The target is a DUF1540 domain-containing protein from Clostridia, possibly just one domain of it.

Target sequence: MGSNLHCSATNCAFNQTGGCYASQIKVEGFDAVITPETYCDTFKDKDNFNMTNYHGDTSLTSTQNISCSANKCTYNSYGACNASHVDINFENSSCETFVAR

Its binding site is mostly loops, with Pro36 and Glu37 in a helix. The aromatic rings of Phe30, Tyr39, Phe43 and Phe90 lie among acidic residues, including Glu28, Asp31, Asp41, Asp45 and Asp47. The binder is a 72-residue minibinder that meets this surface with two helices.

Starting design: SEEHREFMRKYRAHALQLLSSLQSAVARAEADIARNGRDALRRIADLEKKMRTLRSTFEMVMRRMMERMAAQ

Predicted structure:
Amino acid sequence: MGSNLHCSATNCAFNQTGGCYASQIKVEGFDAVITPETYCDTFKDKDNFNMTNYHGDTSLTSTQNISCSANKCTYNSYGACNASHVDINFENSSCETFVAR
Amino acid sequence: SEEHREFMRKYRAHALQLLSSLQSAVARAEADIARNGRDALRRIADLEKKMRTLRSTFEMVMRRMMERMAAQ
């Protein structure tokens, strides 16, 4: 059973086959009105993270685990995300689901 | 505003992390050239395009945020 959060940032230590295992993520986007002005602040480059010592959460992260500072997004509800699904892109780990209200 | 400056600092740190990730991928692809040259060269060209795109996006976002600071 898949999560409603999909992430294309395959260079992130928390990414496994498009799923996120970071338990919680923070999307930053102060004053953002377009997707590129958002990014996943939880992103961790695989090359700078020792995967052999990581005992991460085996639960798939979902949109319920998103804290988001992009207050102008129509899906932002008091810093939480109420979108039915969220896509995070590879380019800048930006939120493709973002829609300015 | 201070919030704009903080966002720009964090965004810059994030973009530098992504650039480092892409540079490491280039280095790995370059090591593969002797074994599988055509595929390695194609991977390098693709990654270099991604690095150019990241730089362009970073410059665009920084410009937009600076314009918003100046408008306050």

All structures and outcomes here are computed, and none has been confirmed by experiment. Each replacement is made in the binder, on the best design so far, and judged against that design.

## Design 1: position 11

Problem: Could you assess whether p.Tyr11Asp makes a better or a worse predicted binder?

Solution: A far worse predicted binder. On helix 1, binder Tyr11 rests against target Tyr39 and hydrogen-bonds to Asn92 and the Pro36 backbone. The variant cannot be placed reliably. Aspartate probably lacks the reach for these contacts, and it brings negative charge to an acidic site.

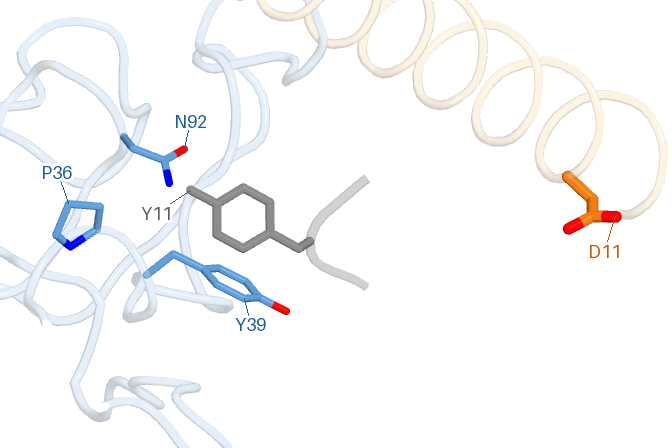
Close-up of p.Tyr11Asp laid onto the earlier design's pose, with the old side chain gray, the new one orange, and target Pro36, Tyr39 and Asn92 blue. In every panel, a dashed line is a polar contact in that particular model; the text follows the consensus of the predictions, so the two can differ.

## Design 2: position 18

Problem: Would dropping p.Leu18Arg from the panel mean missing a better binder?

Solution: No, drop it; predicted binding declines. Binder Leu18, midway along helix 1, nestles against target Phe43 and Asn92. With arginine the binding arrangement is uncertain, but a long, charged side chain plausibly fits poorly where a compact, nonpolar one sits.

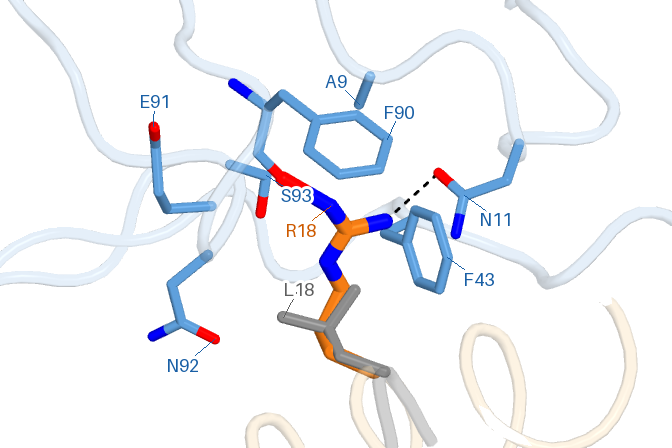
p.Leu18Arg with target Ala9, Asn11, Phe43, Phe90, Glu91, Asn92 and Ser93.

## Design 3: position 3

Problem: Is predicted binding better after p.Glu3Ile, or not?

Solution: Not better; the prediction is about the same. Near the start of helix 1, either side chain lies against target Phe30. Binder Ser21 gains packing with target Asp45, while binder Phe7 loses it with target Phe30 and Glu37, so the shifts may cancel.

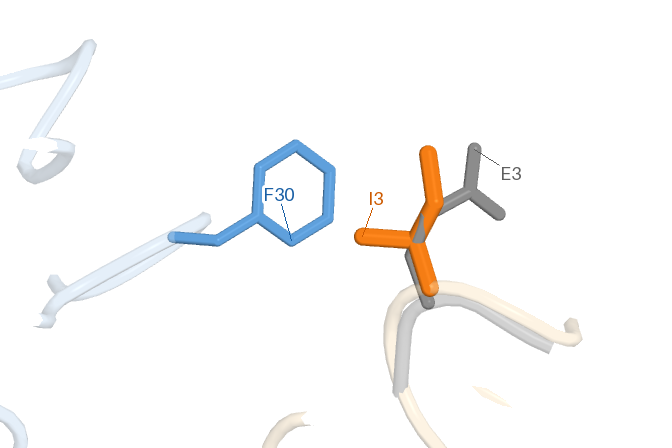
p.Glu3Ile beside target Phe30.

## Design 4: position 50

Problem: Briefly: p.Lys50Glu and binding?

Solution: It impairs predicted binding. Binder Lys50, on helix 2, leans on target Phe90. No dependable pose emerges for the variant. Glutamate offers the ring a shorter hydrocarbon stretch, and its charge may be unwelcome on this acidic surface.

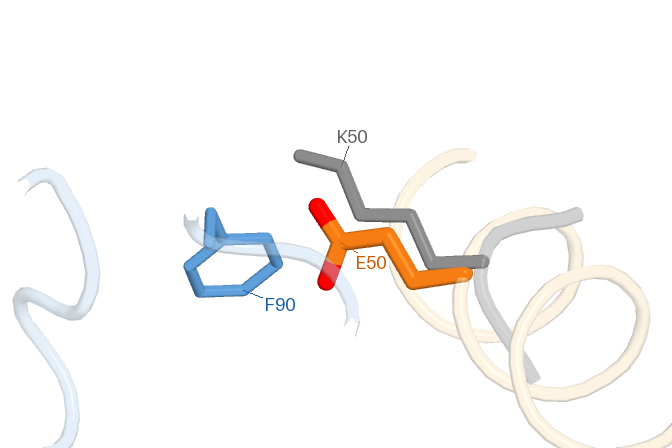
p.Lys50Glu beside target Phe90.

## Design 5: position 28

Problem: Can you tell me whether the p.Arg28Asn variant gains or loses affinity?

Solution: Neither; predicted affinity is about the same. Binder Arg28, late in helix 1, forms a salt bridge with target Asp47, whereas the shorter, neutral asparagine makes no lasting contact. That bridge appears to contribute little.

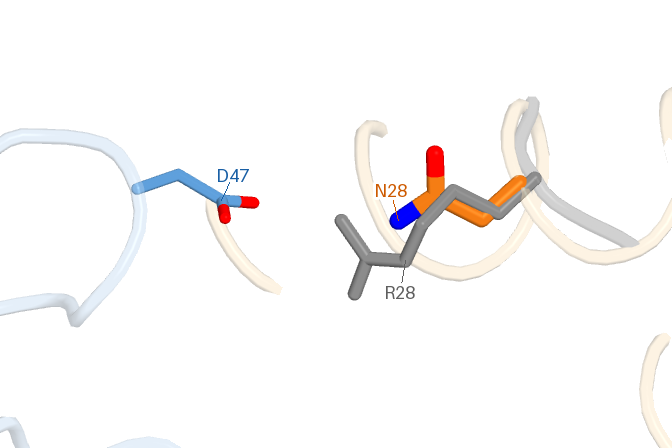
p.Arg28Asn with target Asp47.

## Design 6: position 64

Problem: Would you judge whether p.Arg64Glu gives a better or a worse binder?

Solution: A much worse one, by prediction. On helix 2, binder Arg64 lies against target Ile34 and Glu37 and forms a salt bridge with the latter. The variant's placement is unresolved, but reversing the charge likely turns attraction into repulsion.

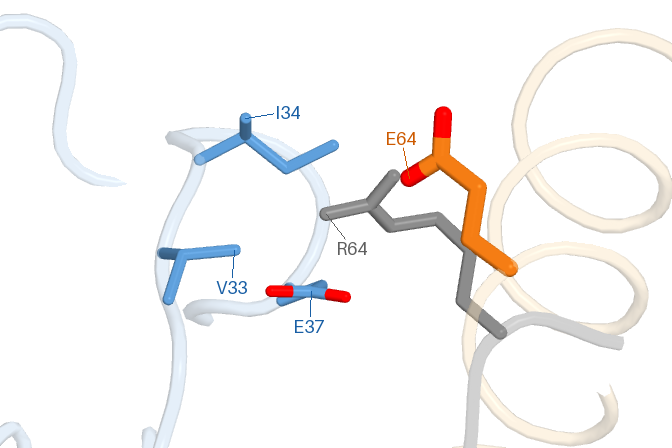
p.Arg64Glu with target Val33, Ile34 and Glu37.

## Design 7: position 18

Problem: If p.Leu18Gly leaves the panel, do we miss a better binder?

Solution: No, let it go; computed binding declines. Glycine removes the side chain that meets target Phe43 and Asn92, and it also tends to loosen helices. Either could explain the loss, and there is no trustworthy pose to decide between them.

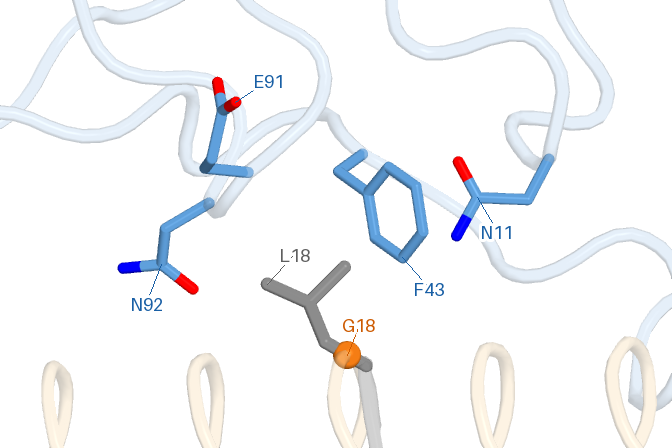
p.Leu18Gly with target Asn11, Phe43, Glu91 and Asn92.

## Design 8: position 61

Problem: Is binding better after p.Val61Ala, or not?

Solution: No, it is predicted to be worse. Binder Val61, on helix 2, fits against the target's helical Pro36 and Glu37. Alanine's lone methyl group probably leaves that space underfilled, although the variant's contacts remain uncertain.

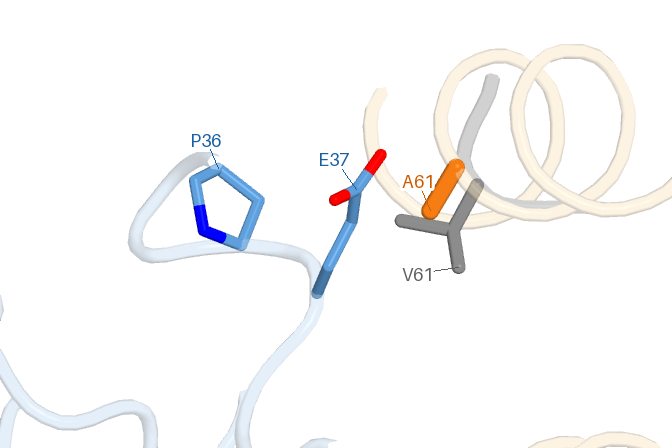
p.Val61Ala with target Pro36 and Glu37.

## Design 9: position 7

Problem: In brief: p.Phe7Ile and binding?

Solution: It weakens modelled binding. On helix 1, the ring of binder Phe7 spans target Gly29, Phe30, Glu37 and Tyr39. The variant settles into no clear arrangement; a smaller, branched side chain presumably cannot cover the same broad patch.

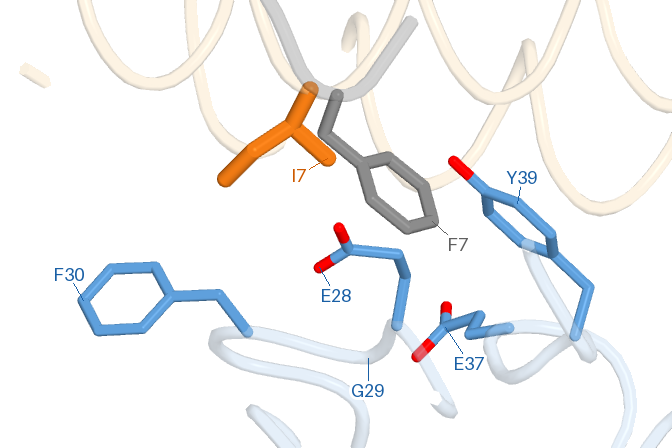
p.Phe7Ile with target Glu28, Gly29, Phe30, Glu37 and Tyr39.

## Design 10: position 50

Problem: Does the p.Lys50Arg variant gain or lose affinity for the target?

Solution: Neither; expected affinity stays comparable. Arginine meets target Phe90 as lysine does, and binder Ser21 adds packing with target Asp45. Together with the glutamate result, this suggests that a long, positive side chain suits the position. The starting design remains the best design so far.

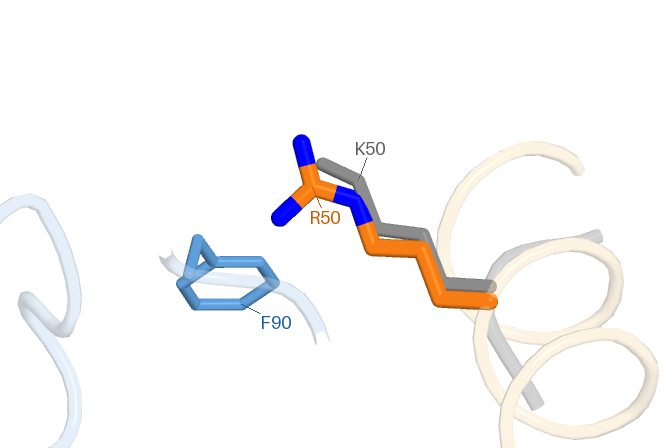
p.Lys50Arg beside target Phe90.

## Design 11: position 25

Problem: Could you assess whether p.Ala25Asp makes this a better or a worse binder?

Solution: A better predicted binder. Binder Ala25, on helix 1, has no consistent contact, while aspartate reaches target Asn11 with a hydrogen bond. That bond seems to outweigh the cost of approaching the like charge of target Asp47. The replacement is carried forward.

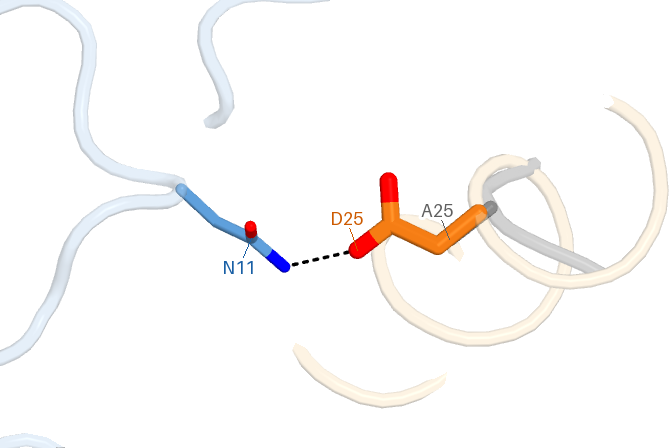
p.Ala25Asp beside target Asn11.

## Design 12: positions 3, 23 and 39

Problem: Would dropping the combination of p.Glu3Ala, p.Gln23Arg and p.Asp39Ser mean missing a better binder?

Solution: Yes, keep it; it is predicted to bind far better. Binder Ala3 still touches target Phe30, while binder positions 23 (helix 1) and 39 (helix 2) have no persistent target contact before or after. Binder Phe7 loses packing with target Glu37, as does binder Ser21 with target Asn11 and Asp45.

These contacts do not explain the gain. Each replacement makes the binder's net charge more positive, which may suit the acidic site, but none can be credited alone. All three are carried forward.

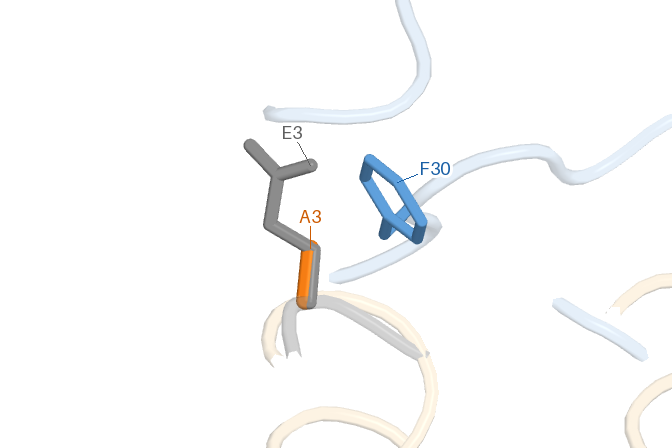
p.Glu3Ala beside target Phe30.

## Design 13: position 68

Problem: Does p.Arg68Tyr make binding better, or not?

Solution: No, predicted binding is far worse. Near the end of helix 2, binder Arg68 forms a salt bridge with target Glu37 and hydrogen-bonds to the Asp31 backbone. The variant cannot be positioned with confidence. Neutral tyrosine cannot supply the salt bridge, a likely reason for the loss.

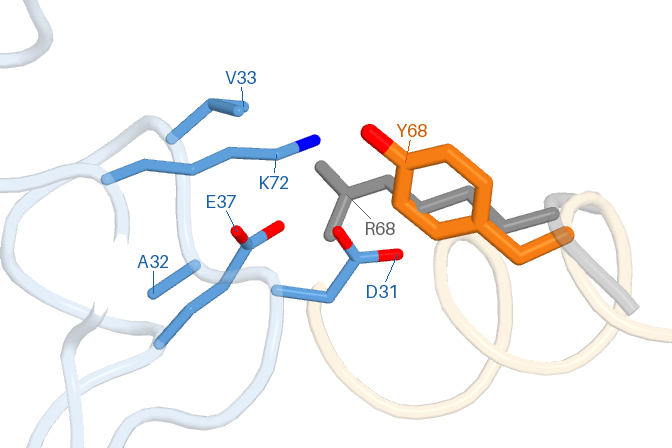
p.Arg68Tyr with target Asp31, Ala32, Val33, Glu37 and Lys72.

## Design 14: position 5

Problem: Briefly: p.Arg5Met and binding?

Solution: It improves predicted binding. At this early position in helix 1, neither arginine nor methionine steadily engages the target, so the contacts offer no explanation. The replacement removes a positive charge, which cautions against treating net charge as a general rule. Binder Met5 is carried forward.

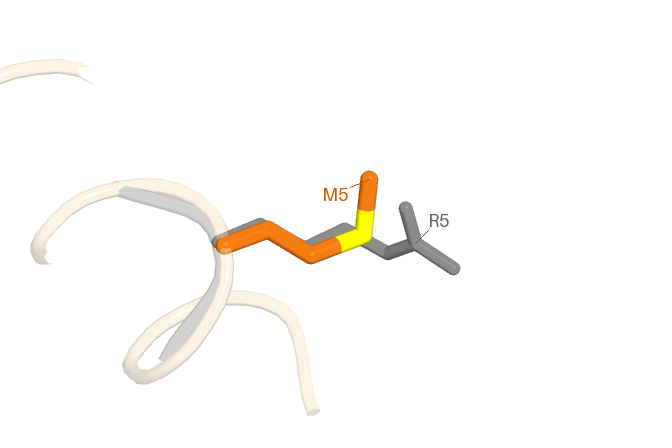
p.Arg5Met, with no target residue close enough to be drawn.

## Design 15: position 18

Problem: On the present best design so far, does p.Leu18Arg gain or lose affinity?

Solution: It loses a great deal of predicted affinity. Arginine keeps leucine's contact with target Phe43, gives up its packing with Asn92, and hydrogen-bonds to target Asn11 and the backbones of Phe90 and Glu91. Binder Tyr11 and His14 gain packing with target Glu37 and Asn92, respectively, while binder Gln17 loses it with target Asp45. The new bonds probably fail to repay the cost of crowding a charged group into leucine's place. Binder Leu18 stays.

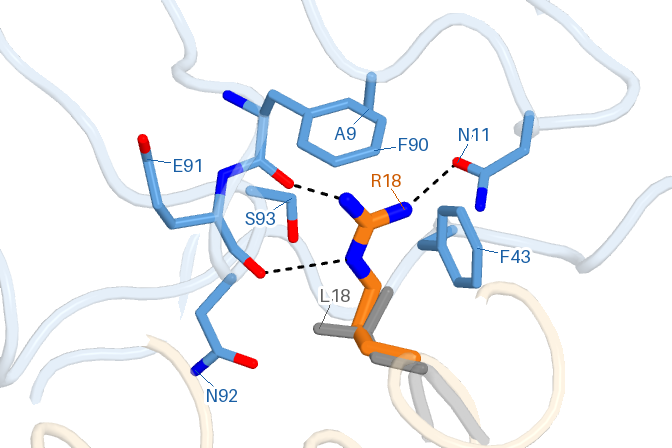
p.Leu18Arg among target Ala9, Asn11, Phe43, Phe90, Glu91, Asn92 and Ser93.

## Design 16: position 10

Problem: May I ask whether p.Lys10Gly yields a better or a worse binder?

Solution: Neither; predicted binding stays comparable. Binder Lys10, on helix 1, forms salt bridges with target Glu28 and Asp41. Glycine loses these, but its backbone hydrogen-bonds to target Tyr39, as does that of binder Tyr11. Binder Phe7 and Tyr11 also gain packing with target Glu37. Either the new contacts compensate or the bridges matter little. The replacement is not carried forward.

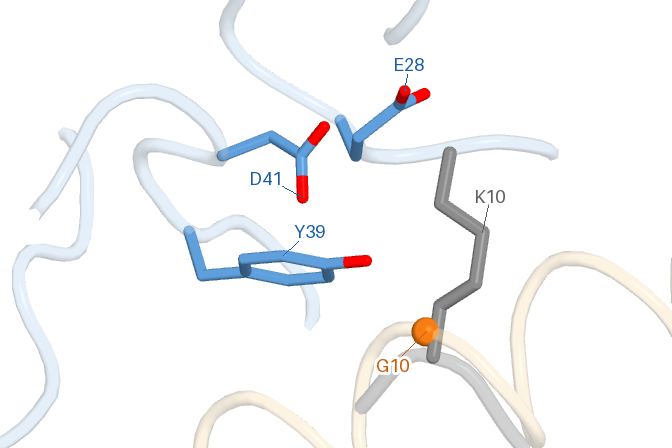
p.Lys10Gly with target Glu28, Tyr39 and Asp41.

## Design 17: position 65

Problem: Would leaving p.Met65Tyr off the panel mean missing a better binder?

Solution: Yes, keep it; modelled binding improves. Binder Met65, on helix 2, touches only target Glu37. Tyrosine retains that contact, lies against target Asp31, and hydrogen-bonds to the backbones of Phe30 and Ala32. A rigid ring tipped with a hydroxyl seems well suited to this loop.

Elsewhere, binder His4 and Ser21 gain packing with target Asp31 and Asp45, respectively, and binder Phe7 trades target Phe30 for Glu28. This becomes the best design so far.

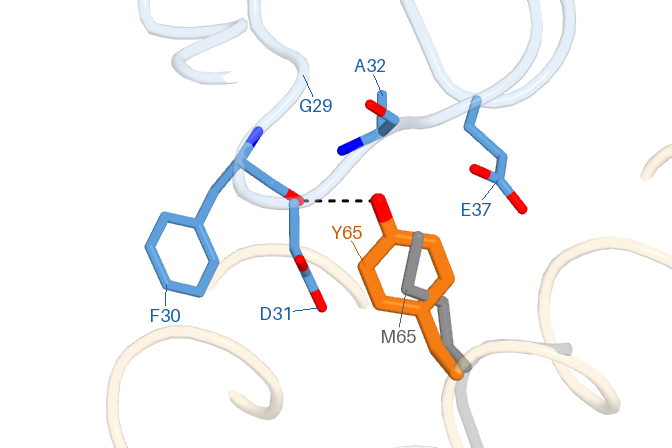
p.Met65Tyr with target Gly29, Phe30, Asp31, Ala32 and Glu37.

## Design 18: positions 3, 21 and 65

Problem: Is binding better after p.Ala3Glu, p.Ser21Asn and p.Tyr65Met together, or not?

Solution: No, it is predicted to be much worse. Binder Glu3 still meets target Phe30. On helix 1, binder Asn21 keeps serine's contacts with target Asn11 and Asp45 and adds a hydrogen bond to Asp47, but binder Asp25 loses its bond to target Asn11. Binder Met65 retains only target Glu37, and binder Phe7 shifts from target Glu28 to Phe30 and Glu37.

Losing the tyrosine probably contributes, given its effect alone, but the decline cannot be divided among the replacements. None is kept.

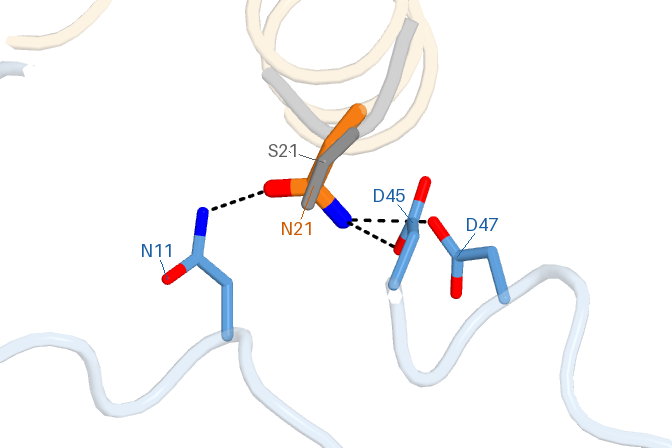
p.Ser21Asn with target Asn11, Asp45 and Asp47.

## What this target wants

Design 17 is the best overall, with far better predicted binding than the start and a confidently modelled interface. It carries p.Glu3Ala, p.Arg5Met, p.Gln23Arg, p.Ala25Asp, p.Asp39Ser and p.Met65Tyr.

Final design: SEAHMEFMRKYRAHALQLLSSLRSDVARAEADIARNGRSALRRIADLEKKMRTLRSTFEMVMRRYMERMAAQ

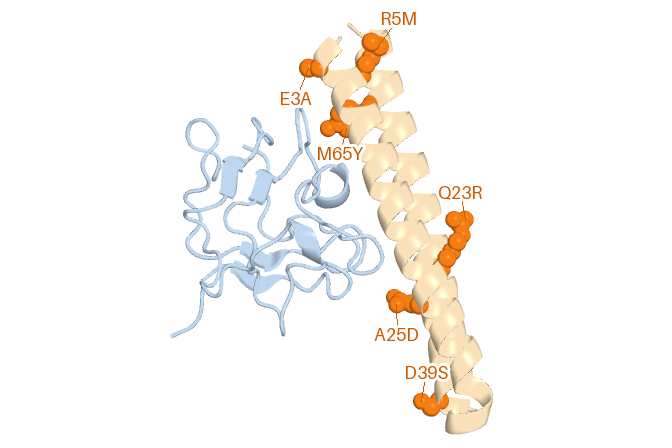
The whole final complex, with the target pale blue, the binder pale orange, and side chains that differ from the start as orange spheres.

On binder helix 1, the predictions favor aromatic rings at positions 7 and 11 around target Tyr39, leucine at 18 against target Phe43, and aspartate at 25 to accept a hydrogen bond from target Asn11. On helix 2, they favor lysine or arginine at 50 beside target Phe90, valine at 61 against target Pro36, arginines at 64 and 68 paired with target Glu37, and tyrosine at 65 reaching the nearby loop backbone.

The salt bridges from binder positions 10 and 28 each appear dispensable. Binder Ala3, Arg23 and Ser39 are favored as a group, and Met5 individually, for reasons the contacts do not reveal. The predictions argue against shrinking binder positions 7, 11, 18 or 61, placing arginine at 18, putting acidic side chains at 11, 50 or 64, and exchanging Arg68 for tyrosine.